# Interface mutations in a nanobody designed against a Micrococcaceae DUF2019 protein

The nanobody covers a mostly helical surface on a DUF2019 domain-containing protein from Micrococcaceae. On one side, a tryptophan and a phenylalanine form a hydrophobic patch near a loop lysine. On the other, a helical stretch presents a tyrosine among threonine, valine, aspartate and asparagine side chains.

Target sequence: MTLNTEEIRERYRKLALEWDASKDDPKKANRAFKKHHSFYKEIRNLESGRIAIELLREDPAPVVRLLAATHCLPFDPGPSEKVLTELEGGVGTYAVDAKYTLINFRSGTLNLDW

Starting nanobody: QVQLQESGGGLVQPGGSLRLSCAASGSLSYLVEMGWYRQTPGNQRELVATITFMGQTRYADSLKGRFTISRENAENTVYLQMNSLKPEDTAIYYCKYVQEVGDGDLETYWGQGTQVTVSS

In silico complex, binder last:
């Protein structure tokens, strides 16, 4: 069954939040992150998937914005770099991940195919 | 309290390989990054490689292509694969562990260091 844009948004967001909620359990966090990444790879070549992720760059949850902006860098870099720059200006974990994502994107070493 | 257990150092001939490992245990919180730094006598510690929770890696420019960092989340363990070793790589290699604690504050922990010696 092919998911529509809203179903993709909801599932992408849910998996991102499950990862974020697993922060004190490294095994659970790794499994959740791998699930999210696998789903991203499944839908990233669909027009509905790209639209869904683009919309999620404005989500109220920082973890969702971080992942969505990272995943949109290959096809919509301007707005995505803006989101990551704003996250980099904050504090804590997402600021560090946003910083390294931008560095790797700008140097041509960002790998999303793993 | 976080404890870091480093292993895998030693003596190797030029051109050889070593694999360092570092396991974190204790009162673990949200992982931000793990990595490896190295230090020679009379110098400050310098970056070798880091890896974030999301798997984003960063390497010192001079080491790119010879060293590979990877992470095993199930055991909070980071590895450094060092290939094509040169005498210039002789140093004490330190594991770095960074975690987030409440309110977004970061805590940094260092291992005791493991000696890598590359000599003909």

All structures and outcomes described here are predictions from a structural model, plausible but not confirmed by measurement. Numbering runs sequentially along each chain and follows no antibody scheme.

In the starting design, CDR2 spans both sides: its Phe53 and Met54 lie against target Trp19 and Phe33, while its Thr52 and Arg58 meet target Tyr100. CDR1 and CDR3 gather around target Thr93. Each variant is made from, and compared with, the working design, meaning the best design up to that point.

## Glutamine 56 to leucine

Mutating binder glutamine 56 to leucine, in CDR2, sends computed binding sharply up. The glutamine forms a hydrogen bond to target Asn104, whereas the leucine rests against Tyr100, Thr101 and Asn104. Binder Thr50 also gains a hydrogen bond to target Tyr100. Hydrogen bonds from binder Thr52 to target Asp97 and from binder Glu100 to the target Thr93 backbone disappear, as does the contact of binder Met54 with target Leu66.

Covering this part of the helix with a nonpolar side chain probably outweighs those losses. Leu56 is carried forward in the working design.

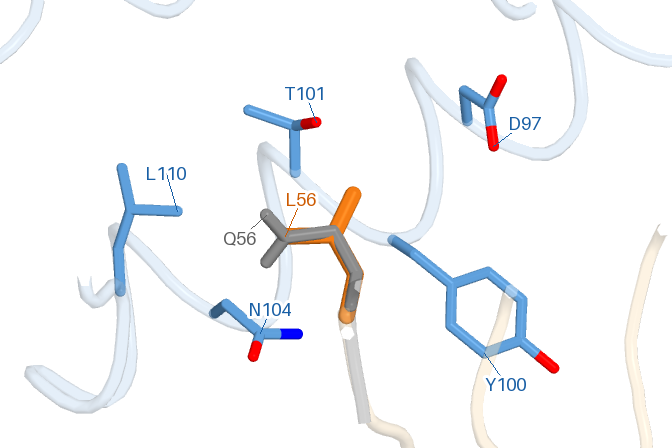
Binder glutamine 56 (gray) to leucine (orange), with target residues in blue, including Tyr100, Thr101 and Asn104. The close-ups each come from a single predicted structure, whose polar contacts are dashed; the text follows the consensus of the predictions, so the two can differ.

## Threonine 52 to aspartate

The variant taking binder threonine 52 to aspartate ranks far worse. The CDR2 threonine sits against target Tyr100, but with aspartate the model cannot place the nanobody reliably, so the new contacts are unknown. A carboxylate here may be costly to bury and may be repelled by nearby target Asp97.

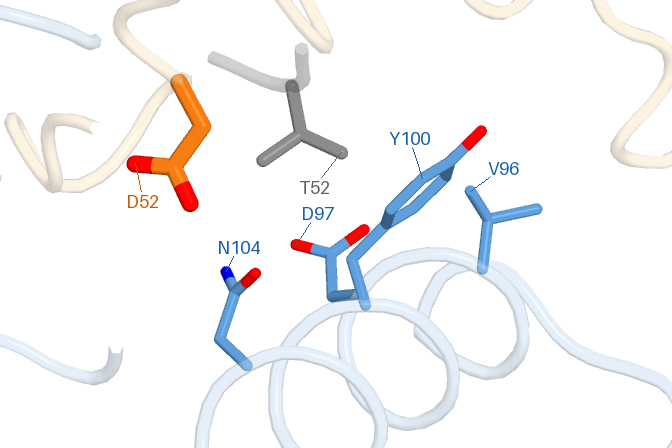
Binder threonine 52 to aspartate, beside target Val96, Asp97 and Tyr100.

## Leucine 56 to tryptophan

Predicted affinity is much lower on changing binder leucine 56 to tryptophan. Leucine fits against target Tyr100, Thr101 and Asn104, while tryptophan yields no dependable complex. The large, rigid indole probably needs more room than this site offers.

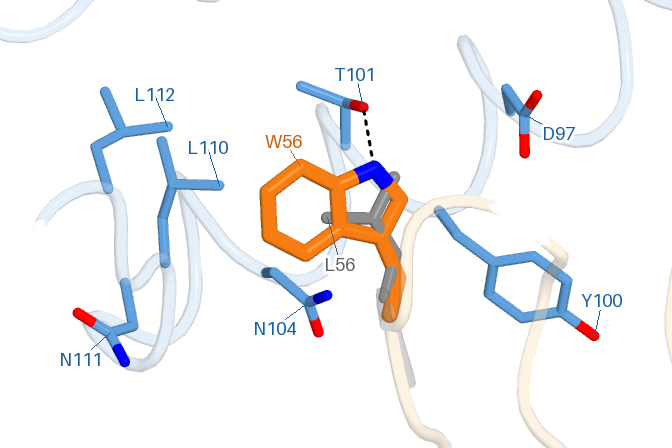
Binder leucine 56 to tryptophan, among target Tyr100, Thr101, Asn104 and Leu110.

## Phenylalanine 53 to valine

Shortening binder phenylalanine 53 to valine brings computed binding steeply down. The CDR2 ring touches target Trp19, Ala29, Asn30 and Phe33, of which valine reaches only Trp19.

Other contacts shift as well. Binder Tyr30 trades target Thr93 for Asp24, binder Leu56 leaves target Asn104, and binder Glu100 loses the salt bridge it makes to target Lys23 in the working design. Binder Thr52 and Met54 regain target Asp97 and Leu66, respectively, but this apparently cannot make up for a poorly covered hydrophobic patch.

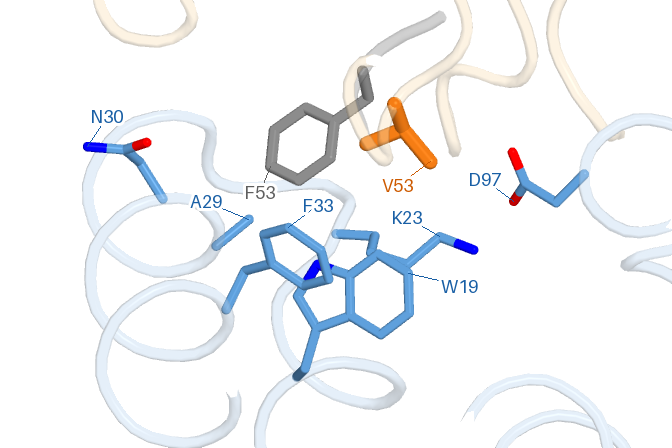
Binder phenylalanine 53 to valine, with target Trp19, Ala29, Asn30 and Phe33.

## Methionine 54 to proline

With the mutation of binder methionine 54 to proline, the design ranks far worse. The flexible methionine stretches across target Trp19, Phe33 and Asp97, linking the two sides of the site. The proline variant has no trustworthy bound arrangement. Proline lacks methionine's reach and also restricts the backbone, so it may both remove packing and distort the CDR2 turn.

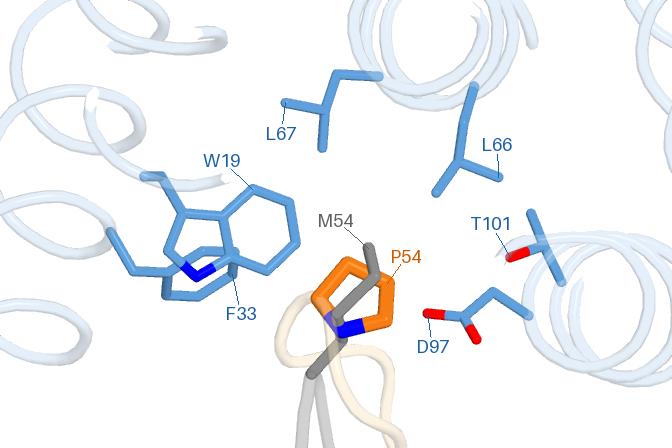
Binder methionine 54 to proline, near target Trp19, Phe33, Leu66 and Asp97.

## Leucine 56 to phenylalanine

Changing binder leucine 56 to phenylalanine gives a far lower predicted affinity. The nanobody's placement becomes uncertain, leaving nothing to compare with leucine's contacts at target Tyr100, Thr101 and Asn104. Together with the tryptophan result, this suggests that hydrophobicity is not enough and that a bulky aromatic ring is the wrong shape here.

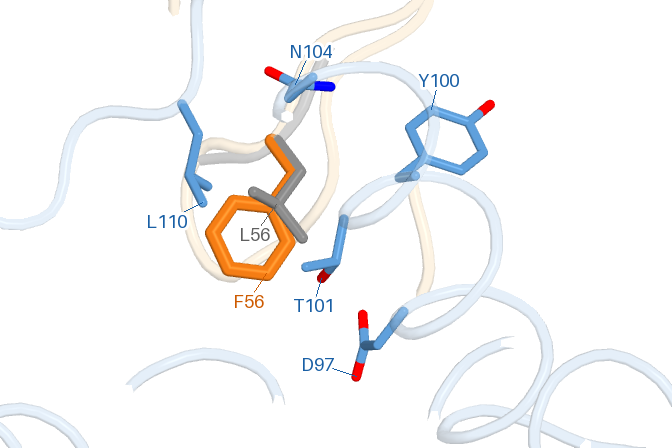
Binder leucine 56 to phenylalanine, overlaid on the earlier design's pose, with target Tyr100, Thr101 and Asn104.

## Leucine 106 to phenylalanine

Computed binding goes up with the mutation of binder leucine 106 to phenylalanine, in CDR3. Leucine only grazes target Thr93, whereas phenylalanine lies across Gly92, Thr93 and Val96. Glycine leaves its backbone accessible, and threonine and valine offer methyl groups, so a broad, flat ring plausibly suits this surface. Phe106 joins Leu56 in the working design.

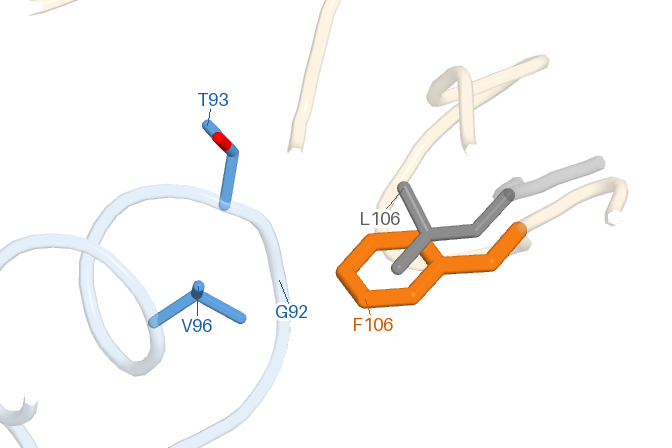
Binder leucine 106 to phenylalanine, with target Gly92, Thr93 and Val96.

## Phenylalanine 106 to glutamate

Taking binder phenylalanine 106 to glutamate makes the design rank much worse. The ring's coverage of target Gly92, Thr93 and Val96 shrinks to a marginal contact with Val96. Hydrogen bonds appear from binder Tyr30 to target Asp97 and from binder Glu100 to target Thr93, but do not compensate. This uncharged patch seems to reward nonpolar coverage and to offer little to a carboxylate.

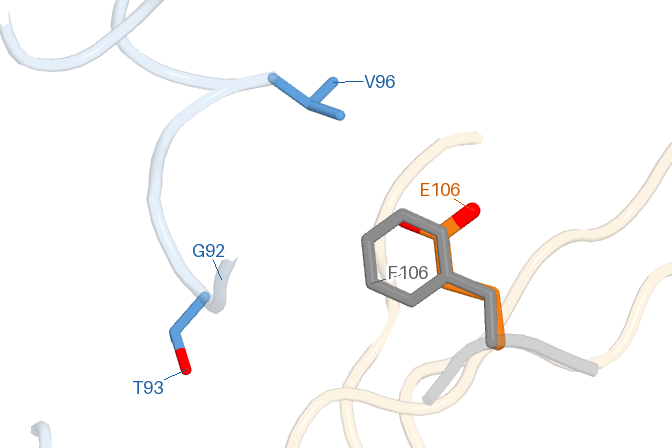
Binder phenylalanine 106 to glutamate, beside target Gly92, Thr93 and Val96.

## Phenylalanine 53 to leucine

The mutation of binder phenylalanine 53 to leucine leaves predicted affinity far lower. No reliable complex emerges to show what becomes of the contacts with target Trp19, Ala29, Asn30 and Phe33. Like valine, leucine is hydrophobic but lacks a flat ring, which may be needed to pack well among the target's aromatic side chains.

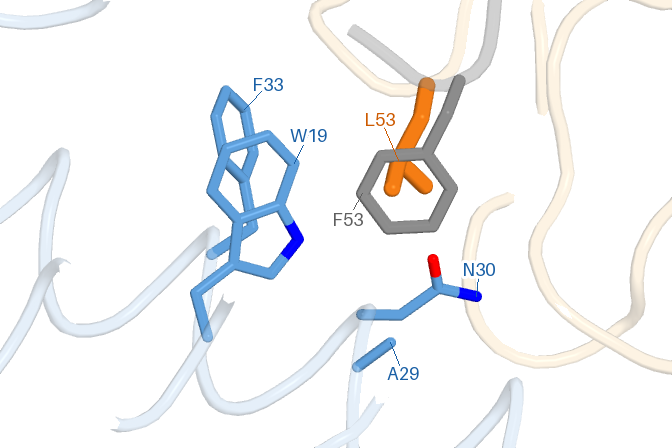
Binder phenylalanine 53 to leucine, among target Trp19, Ala29, Asn30 and Phe33.

## Tyrosine 30 to lysine

In CDR1, mutating binder tyrosine 30 to lysine drives computed binding far down. Tyrosine leans on target Lys23 and Thr93, while the lysine variant cannot be positioned with any certainty. Loss of the ring and a new positive charge near target Lys23 are both possible causes.

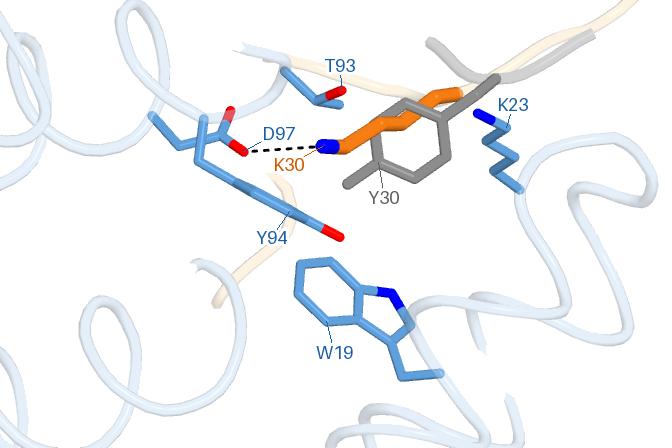
Binder tyrosine 30 to lysine, near target Trp19, Lys23, Thr93 and Asp97.

## Threonine 57 to leucine

The design ranks worse after the change of binder threonine 57 to leucine, in CDR2. Both residues make the same backbone hydrogen bond to target Asn104, and the leucine side chain adds no contact. Binder Leu56 gains target Asp97, but binder Thr50 and Arg58 lose their packing against target Tyr100 and Ile103, respectively. The cost is probably indirect, as the small, β-branched threonine may help hold its neighbors in position.

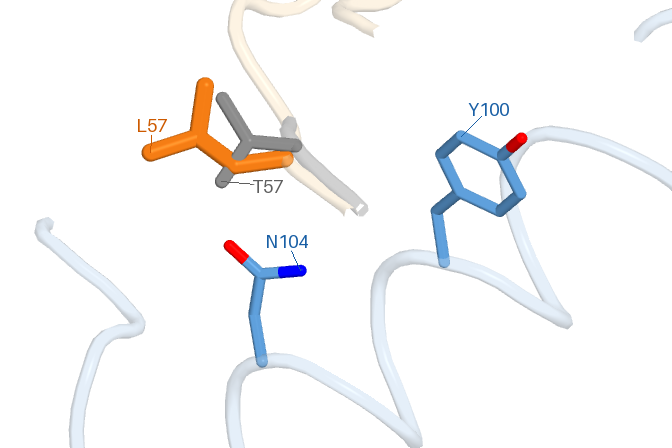
Binder threonine 57 to leucine, with target Tyr100 and Asn104.

## Threonine 57 to tryptophan

Enlarging binder threonine 57 to tryptophan results in much lower predicted affinity. The backbone hydrogen bond to target Asn104 persists and the indole even reaches target Thr109, so the contacts do not explain the drop. As with leucine, a larger side chain may suit the nanobody's local conformation less well.

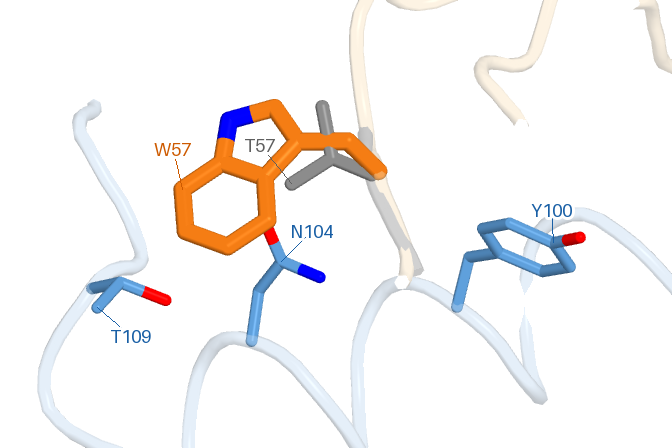
Binder threonine 57 to tryptophan, with target Tyr100, Asn104 and Thr109.

## Glutamate 100 to lysine

A charge reversal in CDR3, binder glutamate 100 to lysine, takes computed binding sharply down. Glutamate forms a salt bridge with target Lys23 and touches target Thr93. With lysine, the model finds no convincing way to seat the nanobody. A likely reason is that attraction to target Lys23 becomes repulsion.

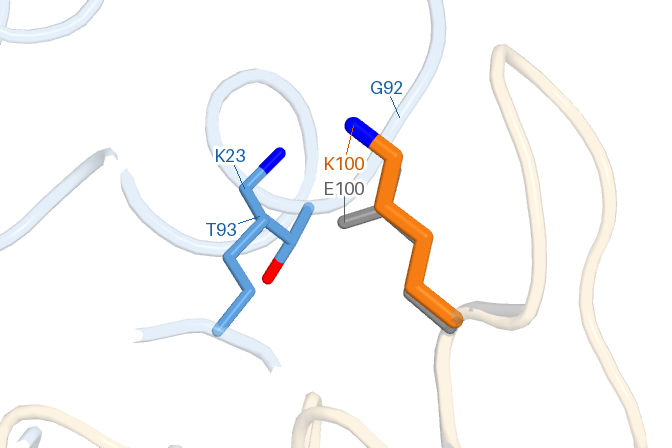
Binder glutamate 100 to lysine, overlaid on the earlier design's pose, with target Lys23, Gly92 and Thr93.

## Phenylalanine 53 to tyrosine

Converting binder phenylalanine 53 to tyrosine produces a variant that ranks far worse. The ring still meets target Trp19 and Phe33, but packing against Ala29 and Asn30 gives way to hydrogen bonds with their backbones and with the Asn30 side chain. Meanwhile, binder Glu100 loses its salt bridge to target Lys23.

Accommodating the hydroxyl may shift the nanobody, and a buried polar group must give up its bonds to water. Added hydrogen bonds therefore need not be a net gain.

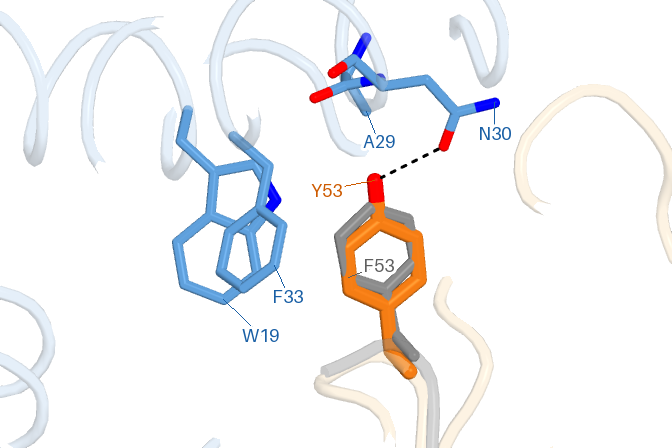
Binder phenylalanine 53 to tyrosine, beside target Trp19, Ala29, Asn30 and Phe33.

## Leucine 56 to asparagine

Predicted affinity is lower for the mutation of binder leucine 56 to asparagine. Similar in size to leucine, asparagine keeps the contacts with target Tyr100, Thr101 and Asn104 and adds a hydrogen bond to Thr101. Binder Thr52 recovers its hydrogen bond to target Asp97, and binder Met54 its contact with target Leu66.

However, target Tyr100 loses its hydrogen bonds to binder Glu33 and Thr50, along with its packing against Thr50. As with the original glutamine, a polar residue here seems to support a less favorable arrangement around that tyrosine.

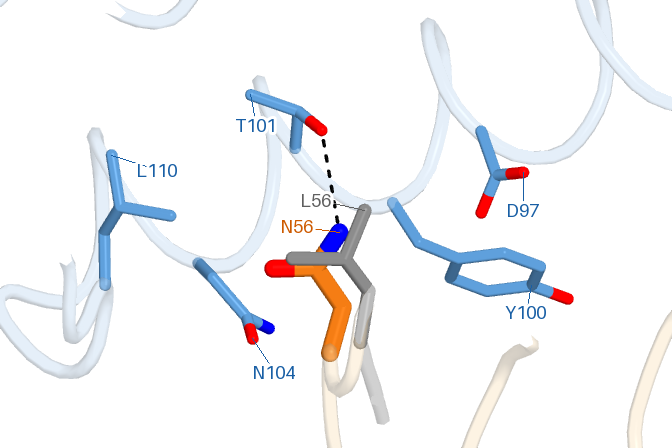
Binder leucine 56 to asparagine, among target Asp97, Tyr100, Thr101 and Asn104.

## Tyrosine 30 to valine

Computed binding goes down steeply on mutating binder tyrosine 30 to valine. Tyrosine touches both target Lys23 and Thr93, whereas valine retains only Lys23. Binder Arg58 also loses contact with target Ile103. Since lysine also fares poorly here, the aromatic ring probably matters for bridging the two target residues.

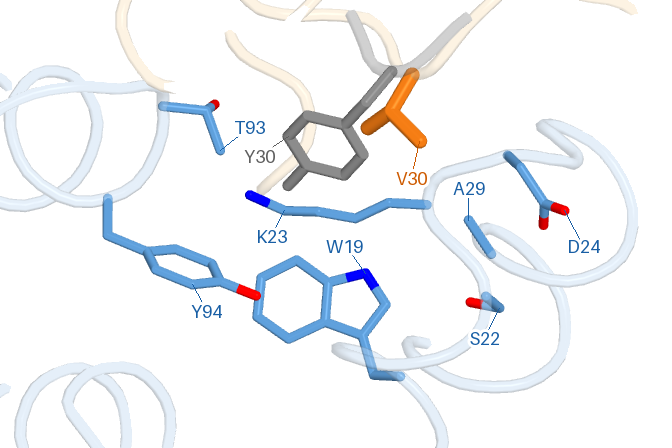
Binder tyrosine 30 to valine, near target Trp19, Lys23, Asp24 and Thr93.

## The final design

The best design overall carries two mutations, glutamine 56 to leucine and leucine 106 to phenylalanine. It ranks far better than the starting nanobody, and its interface is predicted with confidence.

Final sequence: QVQLQESGGGLVQPGGSLRLSCAASGSLSYLVEMGWYRQTPGNQRELVATITFMGLTRYADSLKGRFTISRENAENTVYLQMNSLKPEDTAIYYCKYVQEVGDGDFETYWGQGTQVTVSS

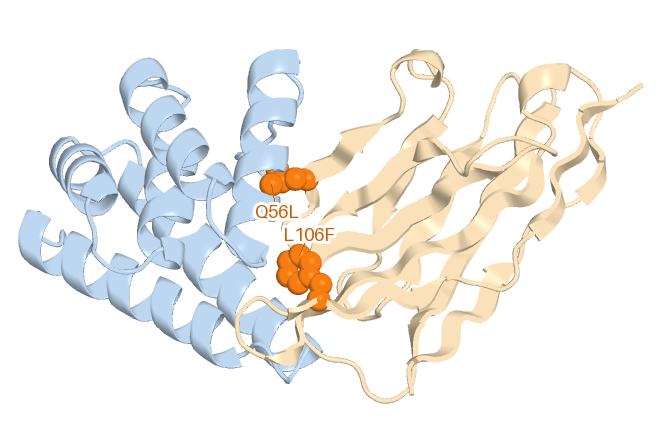
The whole final complex, with the target in pale blue, the binder in pale orange, and binder Leu56 and Phe106 as orange spheres.

## What the predictions favor against this target

The predictions favor an interface centered on CDR2, with nonpolar side chains closely matched to each site. At the target's Trp19 and Phe33 patch, binder position 53 does best as phenylalanine, ahead of smaller aliphatic residues and tyrosine, and position 54 prefers methionine to proline. Position 56 calls for a medium-sized aliphatic residue against target Tyr100, Thr101 and Asn104, with polar amides scoring below leucine and aromatic rings far below it. Threonine is preferred to the alternatives tried at binder positions 52 and 57. Binder Glu33 and Thr50 supply hydrogen bonds to target Tyr100, although no variant tests them directly.

Around target Thr93, the model favors aromatic rings at binder positions 30 and 106, and a glutamate at binder position 100 to pair with target Lys23. It disfavors positive charge near that lysine, acidic residues at binder positions 52 and 106, and extra bulk at 56 and 57. Across these variants, well-fitted nonpolar packing is a better guide to predicted affinity than added hydrogen bonds.